Reshaping a nanobody against an AsnC/Lrp ligand-binding domain

The target is a bacterial protein containing the ligand-binding domain of the AsnC/Lrp transcription regulators.

Target sequence: MIAFVLCKLVAGLEQKAIQQIKSVRGVKDVYLTFGGWDAVLVAESDTIDKLSGLIVREVRGIHGVQTTETLVTTNL

Starting nanobody: QVQLVESGGGLVQAGGSLRLSCAASGRTLSNFLVGWFRRAPGKEREFVATILVSSGSTFYTDSVKGRFTISRDHAKNTVSLQMNSLRPEDTAVYYCAALDLSEKYFGSGLFDYWGQGTRVTVSA

Predicted starting complex, target first:
Amino acid sequence: MIAFVLCKLVAGLEQKAIQQIKSVRGVKDVYLTFGGWDAVLVAESDTIDKLSGLIVREVRGIHGVQTTETLVTTNL
Amino acid sequence: QVQLVESGGGLVQAGGSLRLSCAASGRTLSNFLVGWFRRAPGKEREFVATILVSSGSTFYTDSVKGRFTISRDHAKNTVSLQMNSLRPEDTAVYYCAALDLSEKYFGSGLFDYWGQGTRVTVSA
Repeated sequence: MIAFVLCKLVAGLEQKAIQQIKSVRGVKDVYLTFGGWDAVLVAESDTIDKLSGLIVREVRGIHGVQTTETLVTTNL
Repeated sequence: QVQLVESGGGLVQAGGSLRLSCAASGRTLSNFLVGWFRRAPGKEREFVATILVSSGSTFYTDSVKGRFTISRDHAKNTVSLQMNSLRPEDTAVYYCAALDLSEKYFGSGLFDYWGQGTRVTVSA
């Protein structure tokens, strides 16, 4: 399944945070944005539980990541 | 608010091409994440492709890579999906969806805006 994870990043730490986010297993790509959110991640996971528990928590643990919100693309 | 209208669906033979269009009204898509989703008969809605309209960065599901291209037109405020080398398995109702990245997001877990869908039928 593919999910999009919206991130707010700490000012001044964006590049470092993005490099670490890119190394998280399951993160397929990262794009910088502007406005209410700072980055959009493309994540792939077998299940919602794995996505929420592993990918999102690992991303939230990165220095420079403040807030995340997940958009799931399955079973609408 | 934003309203999305899909067009360009139809009947096509396998190996053929179609171009879907998603026209937005109400607001420009300049700071939106826009995606195409599809629902085949008896199946769950699945992700096809997205574009980050501000940068033009794209992502595709594996089954359409090399065959489908998502693109944007700032002047027309549209996002398009060029579908080449179509297969019967691509038969579905295709939906355009959009998320405003300039707003605070309150955790619905879904794209905020959806079109009505356009039907694509690929005959063998």

The site is a largely hydrophobic sheet, including target F4, L6, Y31, V40, V42 and L71, beside a loop running from T33 to W37. The nanobody covers it with framework residues and its three binding loops, CDR1 to CDR3. Numbering is sequential along each chain, and residues belong to the binder unless marked as the target's. All structures and outcomes here are computed predictions, not laboratory measurements.

Problem: What do T58→I in CDR2 and L101→F in CDR3 do to the starting design?

Solution: Predicted affinity falls, and the variant cannot be placed reliably. L101 sits among target L6, T33 and V40 while its backbone hydrogen-bonds to target G36 and W37. A ring may crowd that spot, though replacing T58, whose backbone bonds to target Y31, could also matter.

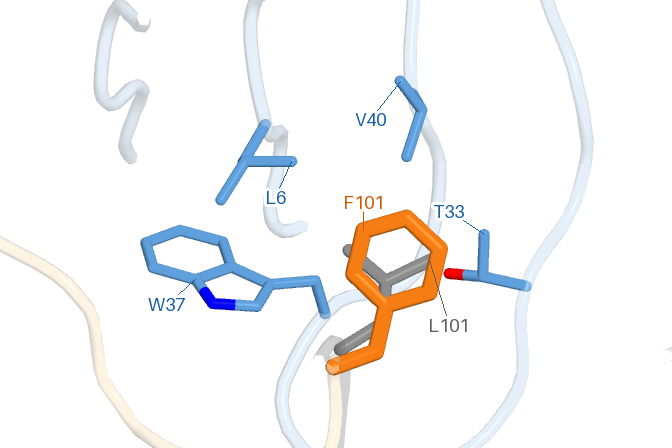
L101→F near target L6, T33, W37 and V40, with the old side chain gray, the new one orange and target residues blue. The close-ups each come from a single predicted structure, whose polar contacts are dashed; some don't hold up in repeat predictions, and the text doesn't count them.

Problem: How about L33→P in CDR1 with T58→V in CDR2?

Solution: This is a large predicted loss, with no dependable binding geometry. L33 rests against target F4. Proline offers less reach and lacks a backbone NH, so it may disturb both the contact and the local fold, but its effect is not separated from the valine's.

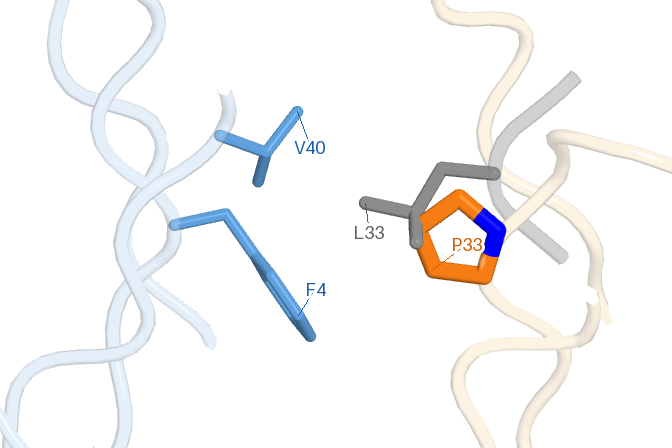
L33→P beside target F4 and V40.

Problem: What follows from N31→D in CDR1 and L99→F in CDR3?

Solution: Predicted affinity holds about level, and neither change is kept. F99 meets target L6 and L71 just as leucine does, suggesting room for either hydrophobic side chain. D31 gives up only a glancing contact with target F34.

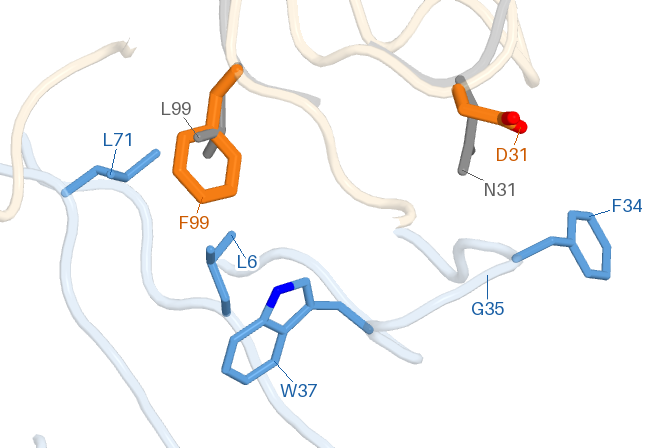
L99→F and N31→D with target L6, F34 and L71.

Problem: What if L52→F in CDR2 joins S102→D and K104→E in CDR3?

Solution: The result is a predicted gain, and this becomes the working design. F52 keeps leucine's contacts with target Y31 and T33 and also reaches target V40, which L101 releases. D102 only skims the target, and E104 has no steady contact. Fuller packing by the ring is a plausible cause, although the changes arrive together.

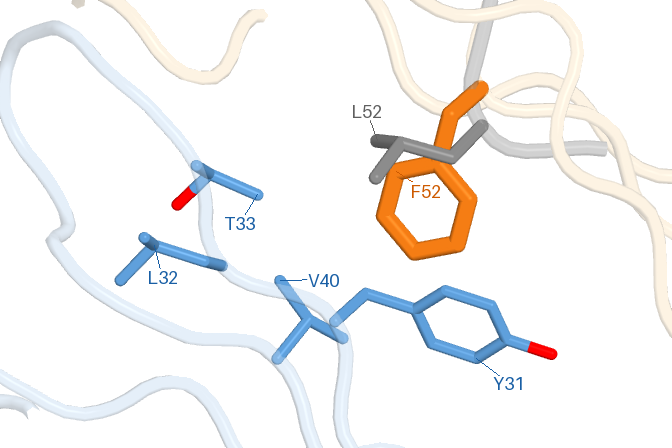
L52→F against target Y31, T33 and V40.

Problem: How does the working design take N31→D in CDR1, F59→H in CDR2, and Y105→W and L110→F in CDR3?

Solution: Predicted affinity falls sharply, leaving the complex uncertain. In the working design, N31 bonds to the backbone of target F34, F59 covers target I2, K28 and V42, and Y105 lies against target L6, W37, E69 and L71. A more polar histidine or a bulkier tryptophan could upset this packing.

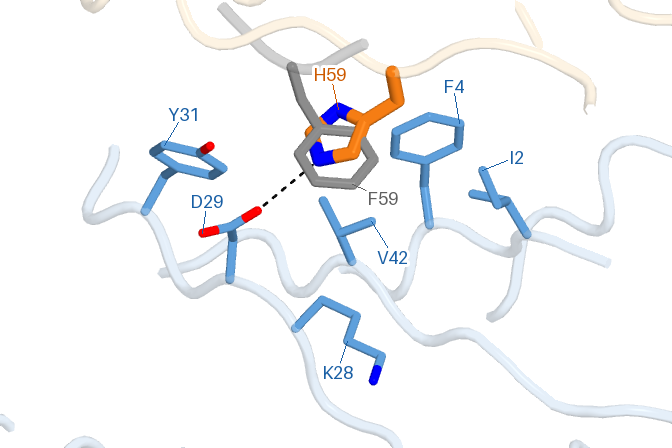
F59→H near target I2, K28 and V42.

Problem: What happens with D102→S and Y105→T, both in CDR3?

Solution: The pair is predicted to be very harmful, and no clear placement emerges. Serine merely restores the starting residue at a light contact. Suspicion therefore falls on threonine, probably too short to span target L6, W37 and L71 as tyrosine does.

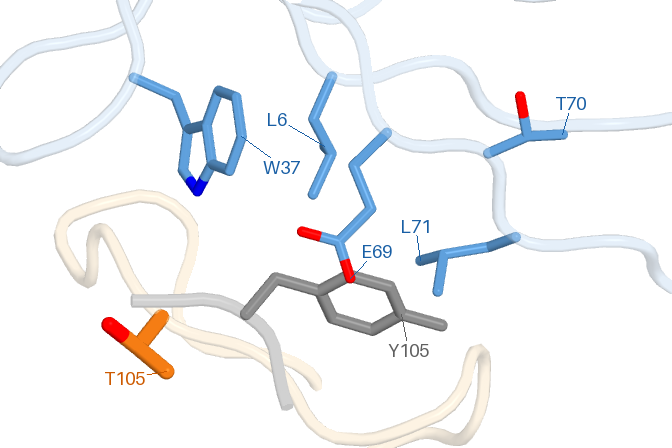
Y105→T near target L6, W37, E69 and L71.

Problem: Where do S57→D in CDR2 and E103→T in CDR3 lead?

Solution: Predicted affinity rises, and both changes are kept. Position 57 still leans on target Y31, and 103 still grazes target W37. The new contacts appear elsewhere: S54 meets target F34, and D102 forms a backbone hydrogen bond with target G36. The benefit may come from how the loops settle.

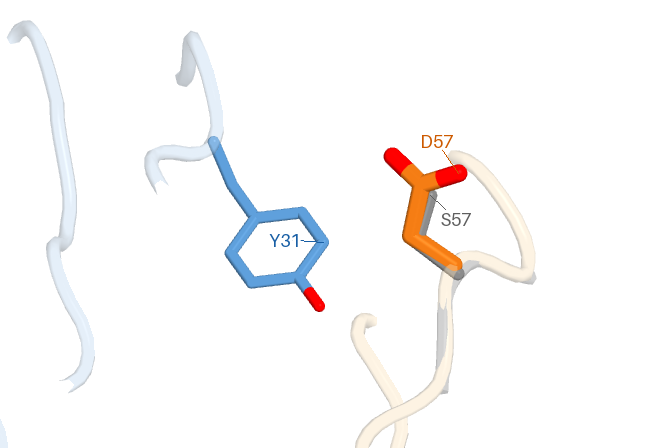
S57→D beside target Y31.

Problem: What comes of F59→L in CDR2 with G109→L in CDR3?

Solution: A large predicted loss follows. L59 keeps target V42 but trades target I2 and K28 for F4. L109 loses glycine's backbone hydrogen bond to target V72, perhaps because a side chain prevents close approach. New contacts from F106 to target L6 and W37 do not compensate.

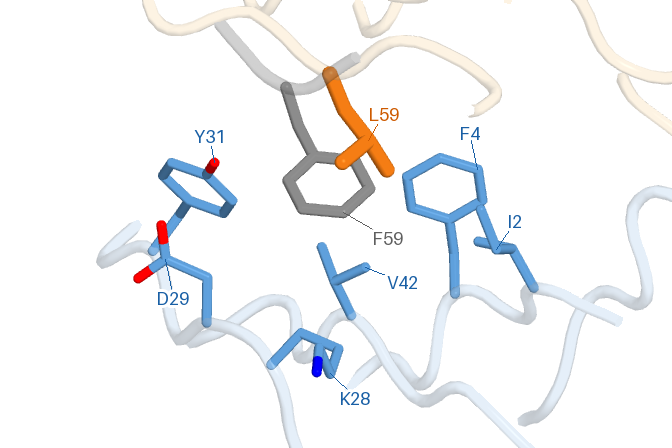
F59→L among target I2, F4, K28 and V42.

Problem: How does CDR2 respond to F52→S and D57→G?

Solution: Predicted affinity drops steeply. F52 lies across target Y31, T33 and V40, whereas serine hardly reaches the surface, and glycine gives up most of D57's contact with that same tyrosine. Shrinking both residues probably leaves this patch poorly covered.

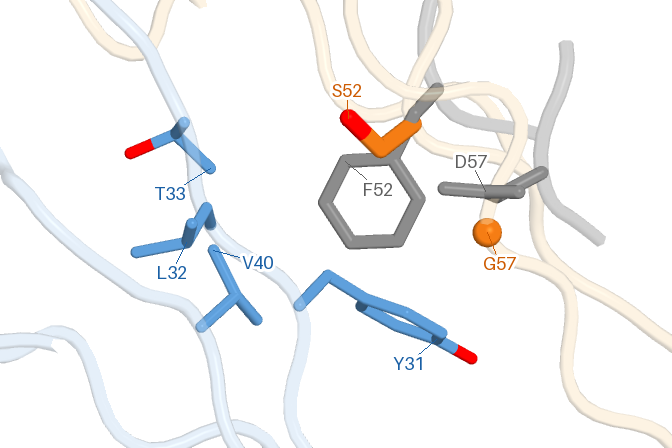
F52→S and D57→G with target Y31, T33 and V40.

Problem: What about a change in each loop, N31→I, F52→N and D102→A?

Solution: Together they bring a large predicted loss and no trustworthy pose. Isoleucine cannot reproduce N31's side-chain hydrogen bond to the backbone of target F34, and asparagine is a small, polar substitute for the ring at 52. Either could contribute, as could the alanine.

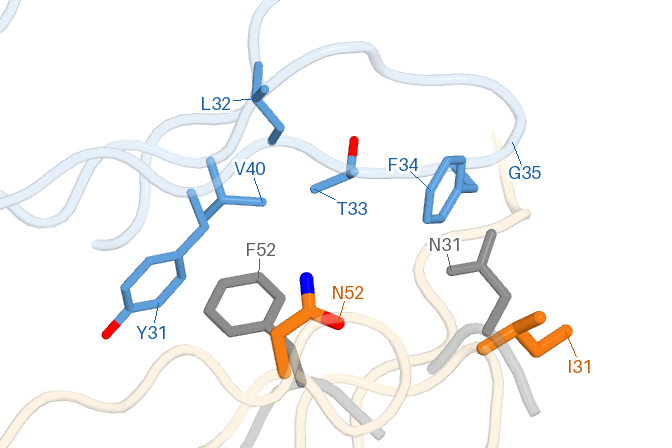
F52→N and N31→I near target Y31, T33, F34 and V40.

Problem: And F52→N in CDR2 paired with L101→E in CDR3?

Solution: This too is predicted to be very harmful, with the binding arrangement unresolved. F52 and L101 both press on target T33. Polar replacements likely pay a price for shedding water there without finding good partners.

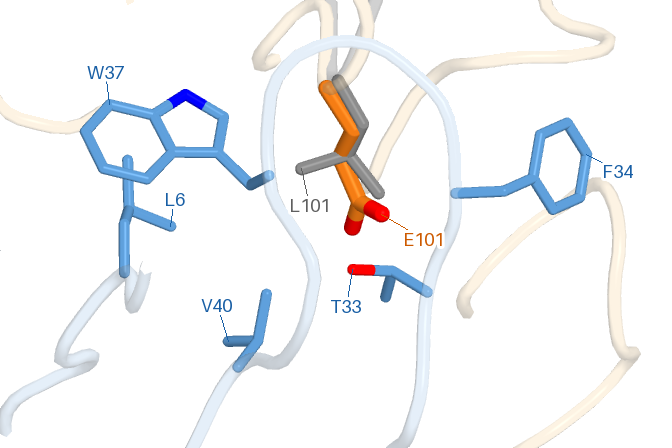
L101→E, laid onto the earlier design's pose, near target L6, T33 and W37.

Problem: What is the effect of D102→S, T103→R, Y105→E and F106→L across CDR3?

Solution: The set gives a predicted loss. L106 picks up target L6 and E69, and R103 makes a backbone hydrogen bond to target W37. However, E105 surrenders tyrosine's packing on target L6, W37 and L71, S102 loses the bond to target G36, and N31 and S54 no longer pack against target F34. These losses appear to outweigh the additions.

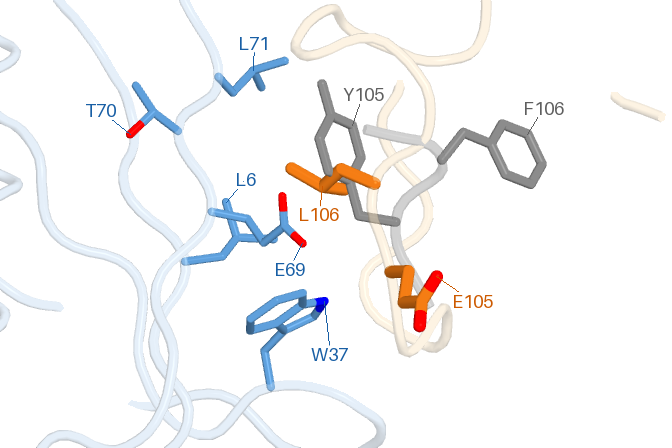
F106→L and Y105→E with target L6, W37, E69 and L71.

Problem: How does F106→L fare alongside L110→E in CDR3?

Solution: The pair is predicted to be helpful and enters the working design. F106 has no stable contact, but leucine settles against target E69, T70 and L71, while E110 stays peripheral. The branched side chain may fit this strand better, even though some contacts lapse elsewhere, including D102's bond to target G36.

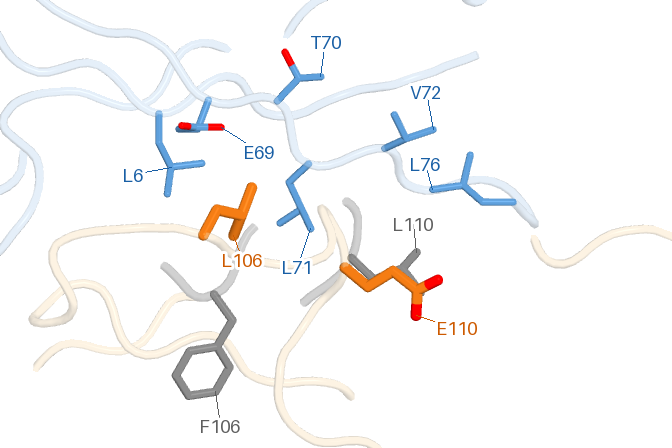
F106→L and L110→E near target E69, T70, L71 and V72.

Problem: What do N31→L and L33→W in CDR1 do with F111→M in CDR3?

Solution: Predicted affinity falls a long way, and the model finds no convincing complex. L33 and F111 both contact target F4, so a much larger residue at one and a flexible one at the other may spoil the fit. Leucine also cannot supply N31's hydrogen bond to target F34.

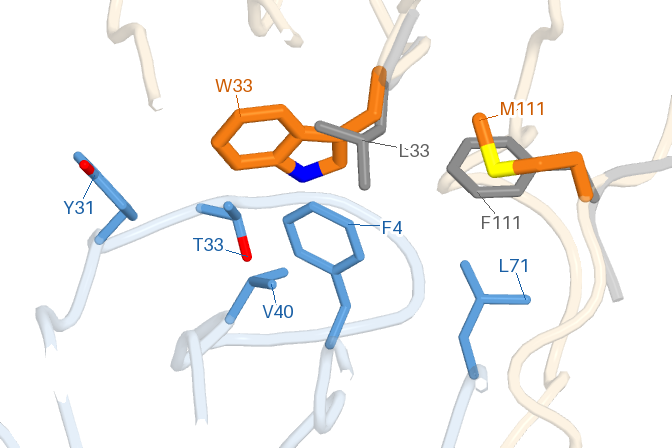
L33→W and F111→M, laid onto the earlier design's pose, near target F4 and L71.

Problem: What results from S55→T in CDR2 and Y105→E in CDR3?

Solution: They are predicted to be harmless but no improvement, so the working design stands. Position 55 makes no lasting contact either way. Y105 by now only brushes target W37, as does glutamate. The tyrosine seems to matter less once L106 occupies the neighboring surface.

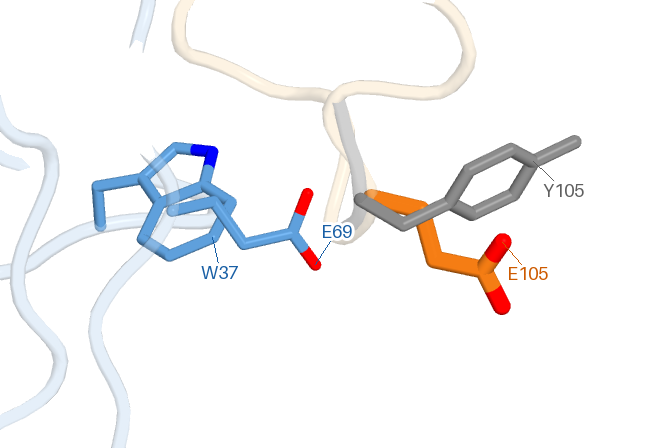
Y105→E beside target W37 and E69.

Problem: How do L101→D and T103→S play out in CDR3?

Solution: The predicted loss is large, and the pose becomes unreliable. L101 contacts target T33 and bonds to target G36, while T103 bonds to target W37. Both bonds use the binder's backbone and could in principle survive, making a charge in leucine's place the likelier difficulty.

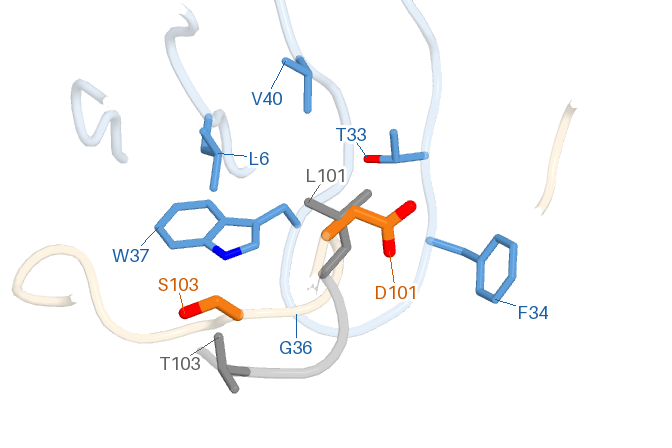
L101→D and T103→S, laid onto the earlier design's pose, near target T33, G36 and W37.

Problem: What about T50→I and S55→T in CDR2 with E104→G and G107→S in CDR3?

Solution: Predicted affinity rises, and all four are carried forward. I50 keeps the contact with target F4 using a more hydrophobic side chain, and G104 retains the backbone bond to target K8. T55 and S107 make no steady contacts. D102 regains its bond to target G36, while L33 leaves target F4 and T103 loses its bond to target W37. Better packing or a more flexible loop may help, but the contacts do not settle the cause.

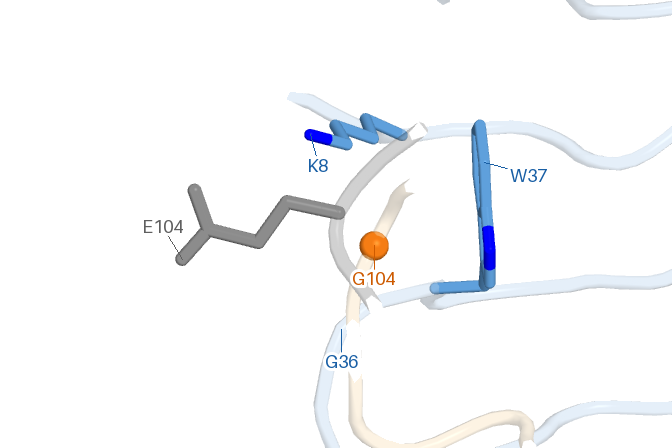
E104→G near target K8, G36 and W37.

This last variant is the best overall, with a confidently modelled interface and a large predicted gain over the start. It carries T50→I, L52→F, S55→T, S57→D, S102→D, E103→T, K104→G, F106→L, G107→S and L110→E.

Final sequence: QVQLVESGGGLVQAGGSLRLSCAASGRTLSNFLVGWFRRAPGKEREFVAIIFVSTGDTFYTDSVKGRFTISRDHAKNTVSLQMNSLRPEDTAVYYCAALDLDTGYLSSGEFDYWGQGTRVTVSA

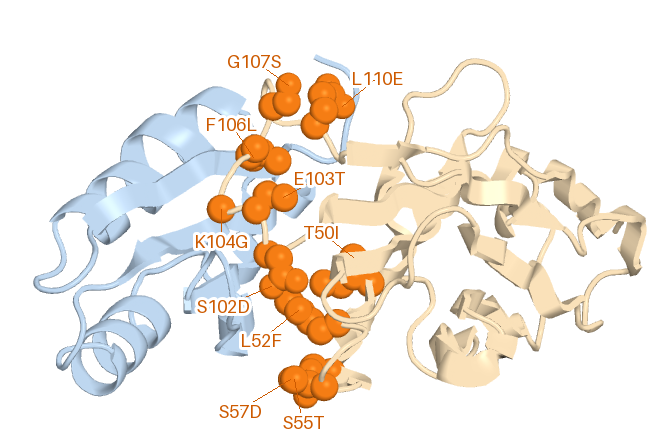
The final complex, with the target pale blue, the binder pale orange and side chains that differ from the start as orange spheres.

The predictions favor hydrophobic coverage of the sheet: F47, I50 and F111 on target F4, an aromatic ring at 52 over target Y31, T33 and V40, and F59 on target V42. In CDR3, they favor leucine at 101 and 106, against target T33 and L71 respectively, and accept leucine or phenylalanine at 99 on target L6. Hydrogen bonds frame this packing, from N31's side chain to target F34 and from the backbone at 58, 101, 102 and 104 to target Y31, G36 and K8.

They disfavor small polar residues at 52, charge or extra bulk at 101, hydrophobic replacements for N31, proline or tryptophan at 33, and the substitutions tried at 58, 59 and 109. Each of these preferences is inferred from changes made in combination.